Editing a minibinder against a phosphoribosyltransferase

The target is a phosphoribosyltransferase from Micromonosporaceae.

Target sequence: MGLDAGGIVPTIALAWASGSQYRLAWKVNLDLPEKLVFHEPHARRLEVFAYGDFKGQRVLIVDDEITTGLTLNNLINALRAAGADVTGVLCLVEDTTGGGRCLLERNEVPLCVLTTL

Starting binder sequence: DEEYPIIELEKLVAKKRAGKSTKKDYERNKELIVEFFNMKLEEVKGSKRKVRAWKKAAPKFLKLVDELVAAN

Modelled complex:
């Protein structure tokens, strides 16, 4: 599962490498029947949409950078409400001053990062 | 941010799922990943801390991709 915009390329590349399915969360609202809506807390205007049937799926969330973790936490909650098992979050870069790791730990989701600021 | 080559990567995924992937497709996937990291480095060029972190992330991500390919 990858977030628009910076999570998209990493998600597709990992799906290619592993042979796994991938899903994307987009800032564009498409008229599709199976979508989840969640909110970017910094963005005064932005709802984010994840498309597909997530019920009974094991989902790894992939994003480029984690700082506060608020958008990721909202996505985790939305996926769980849809019946998904959120197995973890992978981010390429962590800003350790933002509190995102602590937030995801409280939400009981493992966070793996490649490097830190 | 939305301008990177998503369409080309999606074609490579579809080709791999059909069992038709080649070594040329593998190298193209890696080229697209490098392009992504170059775009990120340009985006963050005003912060030496972010530039350093993203330069370190690139080889780690490529290694992860290689490990996943080898495992599958």
């Amino acid at each position: 599962m990858g977030l628009d915009a910076g999570g998209i390329v990493p998600t597709i590349a990992l799906a290619w490498a592993s042979g796994s399915q991938y899903r994307l969360a987009w800032k564009v609202n498409l008229d599709l029947p199976e979508k989840l809506v969640f909110h970017e807390p910094h963005a005064r205007r932005l709802e984010v949409f994840a498309y597909g049937d997530f019920k009974g799926q094991r989902v790894l969330i992939v994003d480029d950078e984690i700082t506060t973790g608020l958008t990721l936490n909202n996505l985790i909650n939305a996926l769980r409400a849809a019946g998904a098992d959120v197995t973890g979050v992978l981010c390429l870069v962590e800003d350790t001053t933002g509190g995102g790791r602590c937030l995801l730990e409280r939400n009981e989701v493992p966070l793996c990062v490649l490097t830190t600021l | 941010d939305e301008e990177y080559p998503i369409i080309e990567l999606e074609k490579l995924v579809a080709k791999k799922r059909a069992g038709k992937s080649t070594k040329k497709d593998y190298e193209r996937n890696k080229e697209l990943i490098v392009e992504f990291f170059n775009m990120k480095l340009e985006e963050v060029k005003g912060s030496k801390r972010k530039v350093r972190a993203w330069k370190k992330a690139a080889p780690k991500f490529l290694k992860l991709v290689d490990e996943l390919v080898a495992a599958n």

All structures and binding outcomes here are computational predictions, and none has been measured.

The first step tries Y26H, and predicted binding rises. Binder position 26, in helix 2, rests against target W16 as either tyrosine or histidine, while binder F36 loses its contact with target G6. A smaller ring may sit more comfortably beside the tryptophan, but the contacts do not explain the gain. Y26H is carried forward, and this design becomes the incumbent, the one to beat.

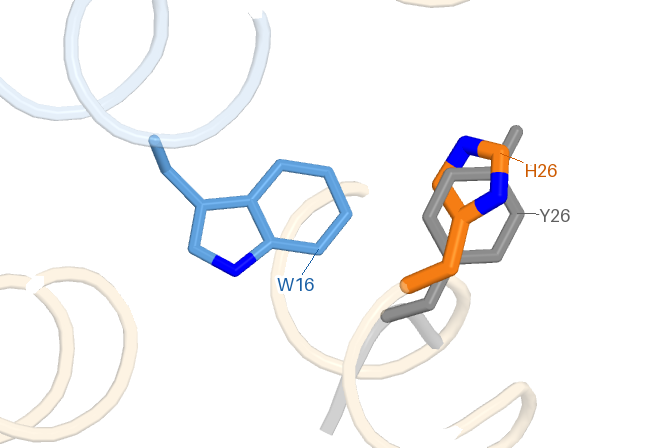
Y26H beside target W16, with the old side chain in gray, the new one in orange and target residues in blue. The close-ups each come from a single predicted structure, whose polar contacts are dashed; the description keeps to bonds found in a majority of the models.

The E10L variant shows reduced binding in the model. Binder E10, in helix 1, hydrogen-bonds to target Y22. Leucine lies against both Y22 and target I12, but its side chain cannot form that bond. The added nonpolar contact apparently does not repay the loss, and E10 stays.

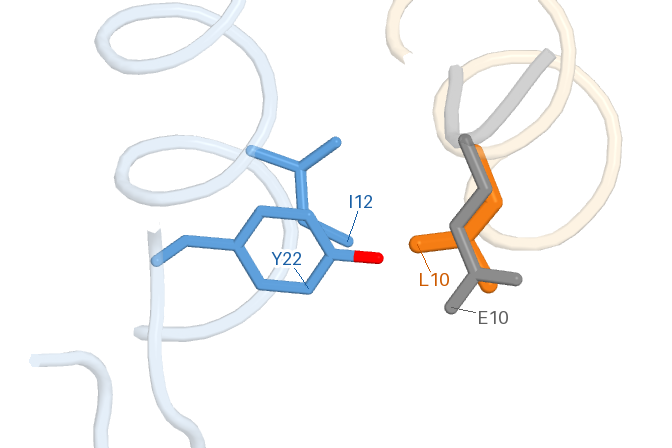
E10L with target I12 and Y22.

Introducing E10I/R17L/H26I is predicted to lower binding. Isoleucine at binder position 10 gives up the bond to target Y22 and only grazes that residue and I12. Binder R17, also in helix 1, had hydrogen-bonded to the backbone of target G19, whereas leucine finds no lasting partner. Binder I26 still meets target W16, but binder L12 loses its backbone bond to it. The lost hydrogen bonds are plausible causes, though the edits cannot be judged separately. None is kept.

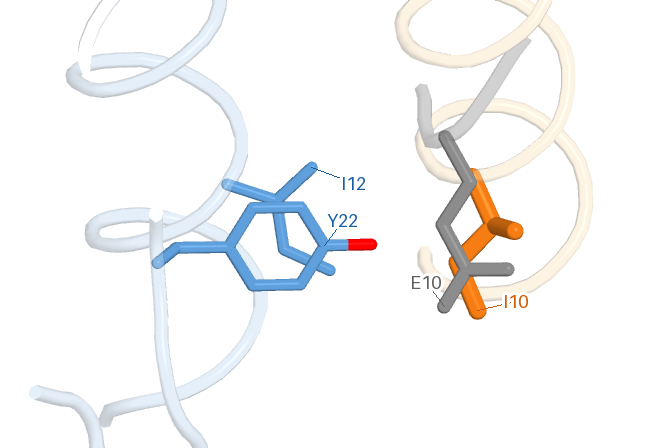
E10I with target I12 and Y22.

Next comes R17T/F36G, a probable impairment of predicted binding. Threonine is too short to reproduce the binder arginine's bond to target G19. In helix 2, binder F36 had covered a nonpolar patch made of target V9, P10 and L92, and glycine leaves it bare. Glycine also tends to destabilize helices. Either edit could account for the decline, and the incumbent stands.

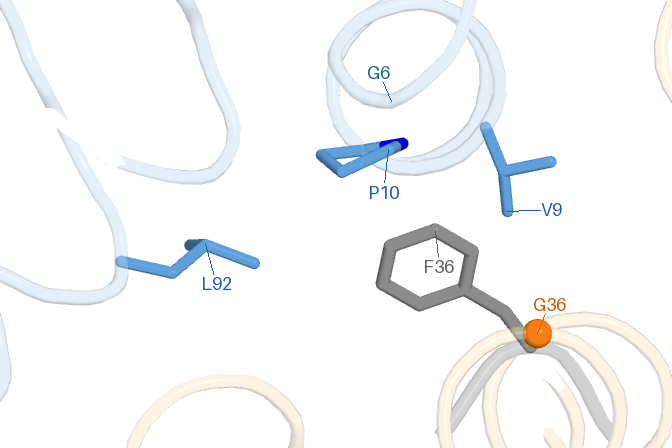
F36G with target G6, V9, P10 and L92.

When K50P/K56Q/A57Y is applied, predicted binding weakens sharply. All three sit in binder helix 3, where K50 leaned on target L117, K56 brushed T115, and A57 lay just within reach of L92, V93, L114 and T115. The variant cannot be placed reliably on the target, so there are no new contacts to read. Proline may disrupt the helix, or tyrosine may overfill the space that held alanine. The edits are discarded.

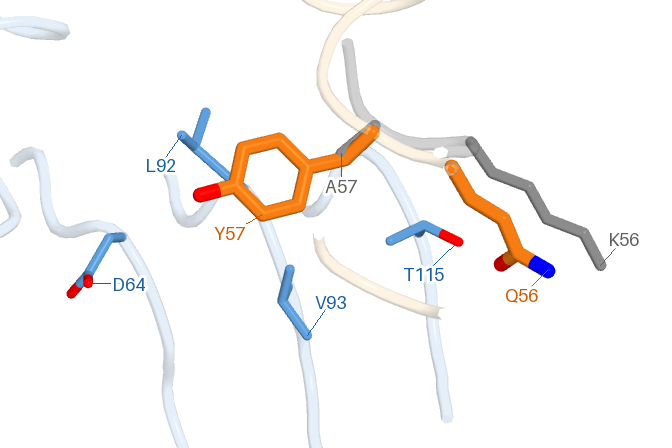
A57Y and K56Q with target D64, L92, V93 and T115.

L12R/K40E/L64A is probably a looser binder than the incumbent, according to the model. Binder K40, in helix 2, formed a salt bridge with target D64, and glutamate turns that attraction into a meeting of negative charges. Arginine at binder position 12 only skims target W16, which leucine had held by contact and a backbone bond, and binder K16 loses its bond there too. Alanine at binder position 64, in helix 3, falls short of target L14. Each edit gives something up, so blame cannot be assigned, and none is kept.

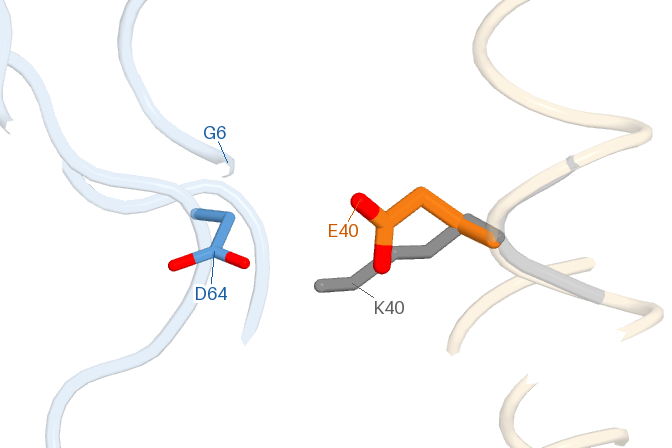
K40E with target G6 and D64.

The next step tries K50R/K60Y, and binding drops, per the model. In binder helix 3, R50 keeps the contact with target L117 and adds a salt bridge to target E65. Binder Y60 still lies against target L114 but lacks the lysine's hydrogen bond to its backbone. That loss may outweigh the new bridge, although neither edit is tested alone. Both lysines stay.

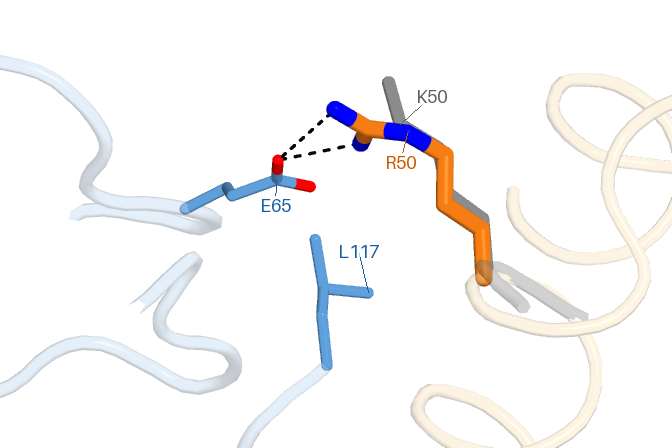
K50R with target E65 and L117.

The F36Y variant shows essentially unchanged predicted binding. Tyrosine preserves the binder ring's contacts with target V9, P10 and L92, and its hydroxyl can now hydrogen-bond to the backbone of target G6. Elsewhere, binder E10 gains contact with target I12, while binder L12 loses its backbone bond to target W16. A new hydrogen bond need not be a net gain, since both partners must give up bonds to water. The incumbent keeps F36.

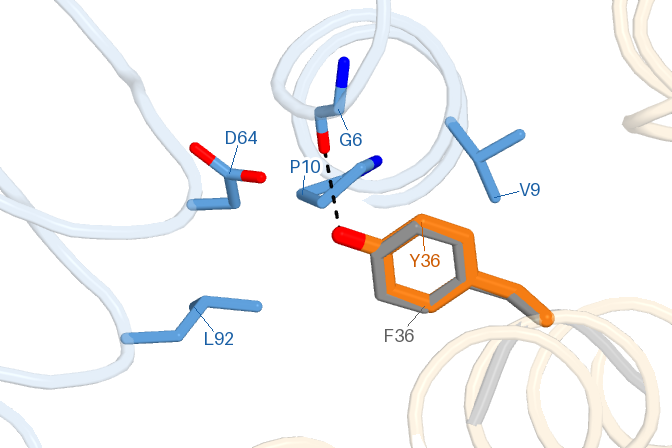
F36Y with target G6, V9, P10, D64 and L92.

Introducing L12Y/K16R is expected to lower binding. Both positions, in binder helix 1, face target W16. Y12 retains the backbone bond but loses leucine's close fit against the tryptophan. R16 keeps the lysine's interactions and adds a bond to the backbone of target A17, and binder V13 gains contact with target I12. Poorer packing around W16 may be the cost, though the pair is not separated. Neither edit is kept.

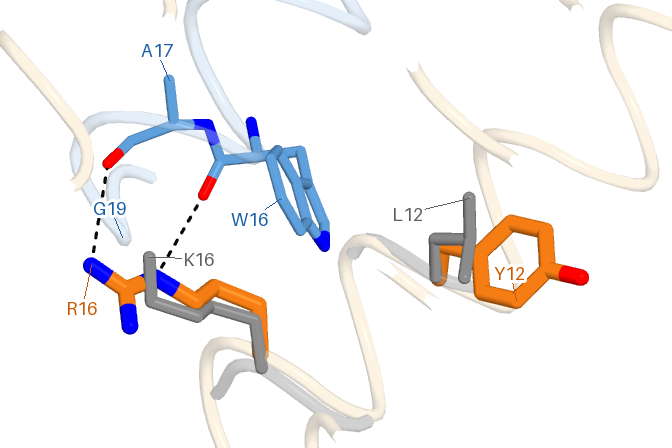
K16R and L12Y with target W16, A17 and G19.

E2L/F36Y/K56R is a probable large improvement in predicted binding. Near the start of binder helix 1, L2 settles against target A5, where glutamate had no stable partner. Binder Y36 again bonds to the backbone of target G6 and covers the nonpolar patch. In helix 3, where lysine only brushed target T115, R56 lies along it and hydrogen-bonds to it and to the backbone of T116, a job suited to arginine's broad polar tip. Binder L9, E10 and D25 gain contacts with target A13, I12 and W16, respectively, while binder L12 loses its backbone bond.

Because F36Y alone made little difference, the gain probably involves E2L, K56R or cooperation among the edits. All three enter the new incumbent.

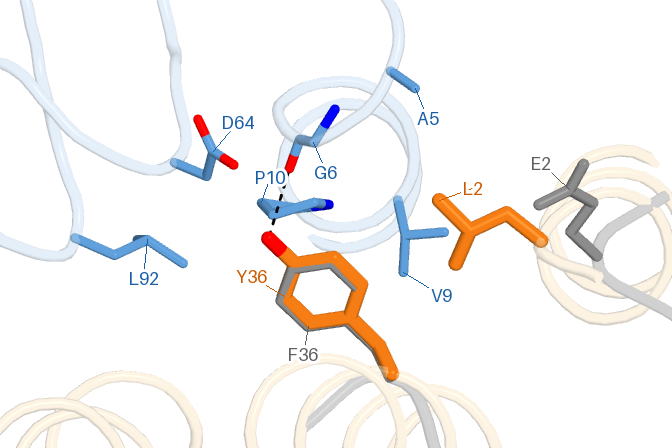
F36Y and E2L with target A5, G6, V9, P10, D64 and L92.

When K16V is applied, the modelled interaction weakens. Binder K16 both rests on target W16 and hydrogen-bonds to its backbone, and valine can only do the former. Binder L12 regains its backbone bond to W16, but binder L2 slips off target A5 and Y36 loses its close fit against target G6. A long side chain with a polar tip seems useful here, so K16 stays.

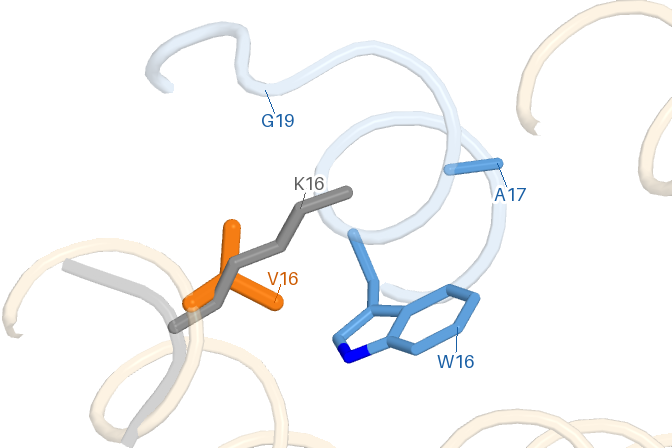
K16V with target W16, A17 and G19.

L9I/E10L/A53V is predicted to bind far more loosely than the incumbent. In binder helix 1, I9 keeps target I12 and A13 but loses V9, and L10 again forfeits the bond to target Y22. In helix 3, V53 reaches target V93 and T116 as well as L117, yet a salt bridge that binder K50 now makes with target E65 disappears. Helix 2 also loses contacts with target A13 and W16. E10L was already unfavorable alone, and the branched replacements may add strain by shifting the helices. All are discarded.

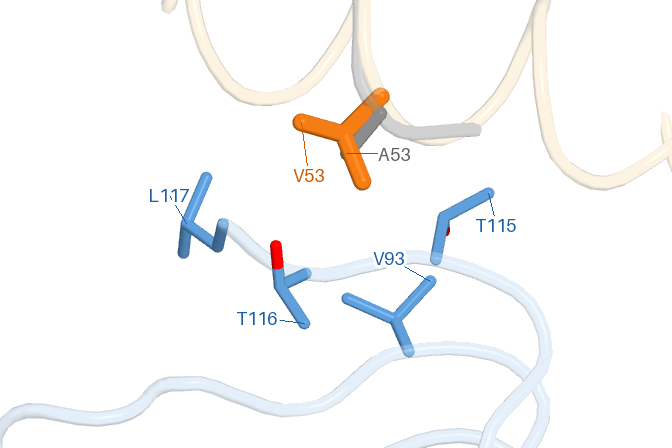
A53V with target V93, T115, T116 and L117.

The next step tries E35Q/W54F, and modelled binding rises. Binder position 35, in helix 2, has no lasting target contact before or after. In helix 3, F54 meets the same target residues as tryptophan did: D64, L92 and V93. Binder K40, A53 and A57 now fit closely against those three, with K40 on D64, A53 on V93 and A57 on L92. The smaller ring may let its neighbors approach, although removing the charge at 35 could also help. Both edits join the incumbent.

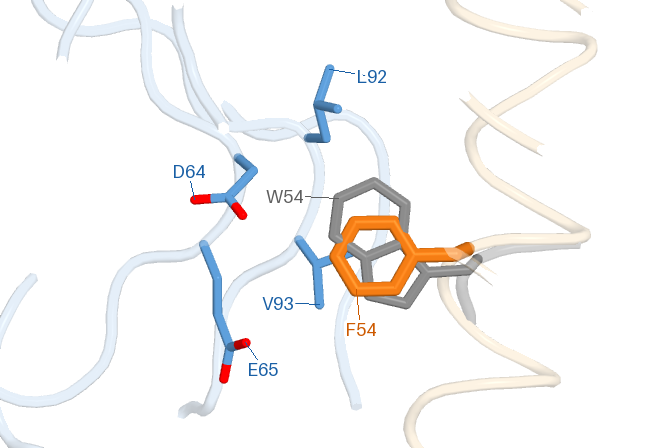
W54F with target D64, E65, L92 and V93.

The K45R variant shows reduced predicted binding. This binder position lies in the loop between helices 2 and 3, and neither side chain engages the target. Binder K16 gains a bond to the backbone of target A17, while binder L9 loses target A13, and L12 and D25 lose target W16. The contacts do not reveal how a loop edit would cause these shifts. K45 stays.

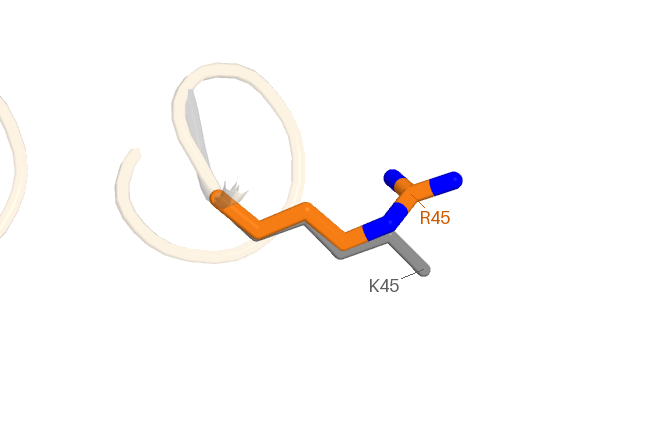
K45R, with no target residue close enough to be drawn.

Introducing E10Q is predicted to leave binding about the same. Glutamine keeps the binder's contact with target I12 and its hydrogen bond to target Y22. Set beside the leucine result, this suggests that the position needs a hydrogen-bonding group more than a negative charge. With no clear gain, the incumbent keeps E10.

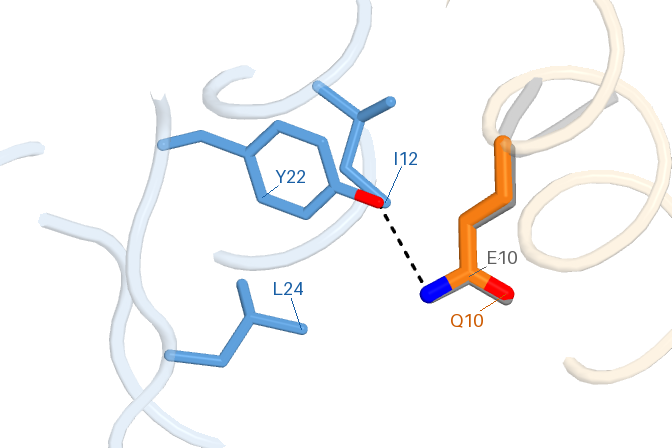
E10Q with target I12, Y22 and L24.

E10Q/V69A is a probable impairment, by the model's estimate. Binder Q10 behaves as before, and A69, near the end of helix 3, still touches target W16 and A17. However, binder L2, L9 and L12 lose their contacts with target A5, A13 and W16, respectively. Since E10Q alone was neutral, suspicion falls on the smaller side chain at 69. Neither edit is kept.

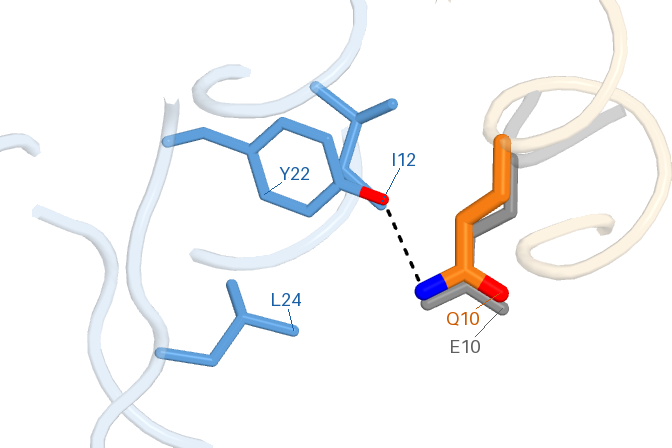
E10Q with target I12, Y22 and L24.

When V69A is applied alone, predicted binding weakens sharply. The binder's alanine now touches target A17 but not W16, and the same helix 1 contacts vanish. Valine's bulk may brace the binder against W16 and so help seat helix 1. Why the penalty was milder alongside E10Q is uncertain, though A69 did keep its W16 contact there. V69 stays.

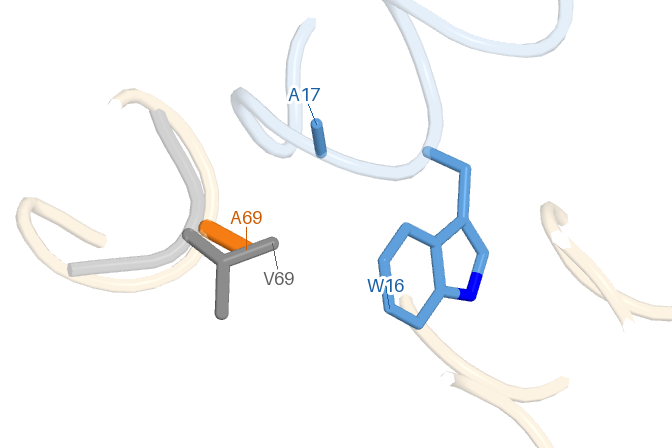
V69A with target W16 and A17.

E27I/V69A is also expected to bind far more loosely than the incumbent. Binder position 27, in helix 2, makes no lasting target contact as either residue. A69 again loses target W16, and binder L2, L9 and L12 suffer the same losses. V69A alone is enough to explain this, and E27I offers no evident rescue. The incumbent stands.

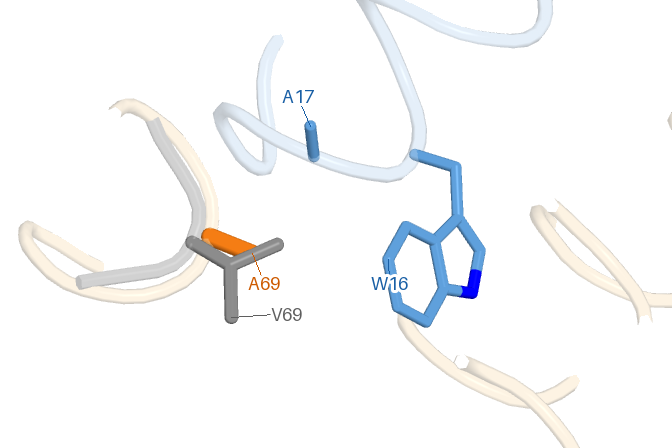
V69A with target W16 and A17.

The best design overall carries E2L/Y26H/E35Q/F36Y/W54F/K56R. It is predicted to bind far better than the starting design, with a confidently modelled interface.

Final binder sequence: DLEYPIIELEKLVAKKRAGKSTKKDHERNKELIVQYFNMKLEEVKGSKRKVRAFKRAAPKFLKLVDELVAAN

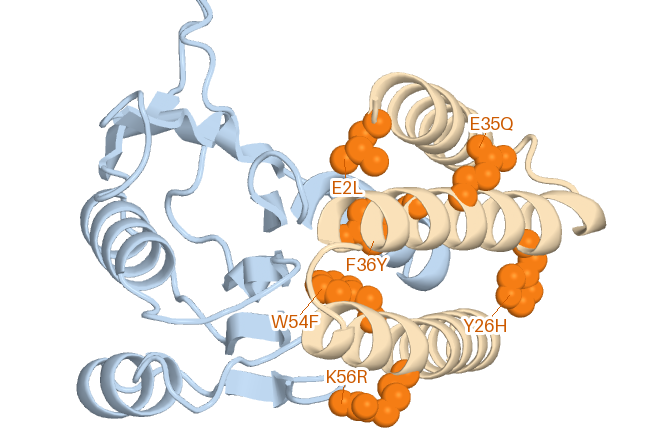
The whole final complex, with the target in pale blue, the binder in pale orange and side chains that differ from the start as orange spheres.

The predictions favor a binder that closely surrounds target W16, using binder L12, V13, K16, H26 and V69. Valine at 69 and lysine at 16 have direct support from single edits, as does histidine over tyrosine at 26. Nearby, binder position 10 favors glutamate or glutamine, which can hydrogen-bond to target Y22.

Across the target's nonpolar surface at V9, P10, L92 and V93, the favored designs place aromatic rings: phenylalanine or tyrosine at binder position 36, phenylalanine at 54 beside small alanines at 53 and 57, and the untested F61. Binder L2 extends the coverage to target A5. Long, positive side chains suit the polar sites, with binder K40 and K50 facing target D64 and E65, and R56 and K60 bonding to the target's L114 to T116 stretch. These preferences are less certain, because they rest largely on combined edits.

The predictions argue against shrinking binder V69 and against trading hydrogen bonds for nonpolar side chains at 10 or 16. More tentatively, they disfavor a negative charge facing target D64, glycine at binder position 36, and proline or added bulk at the tight face of helix 3.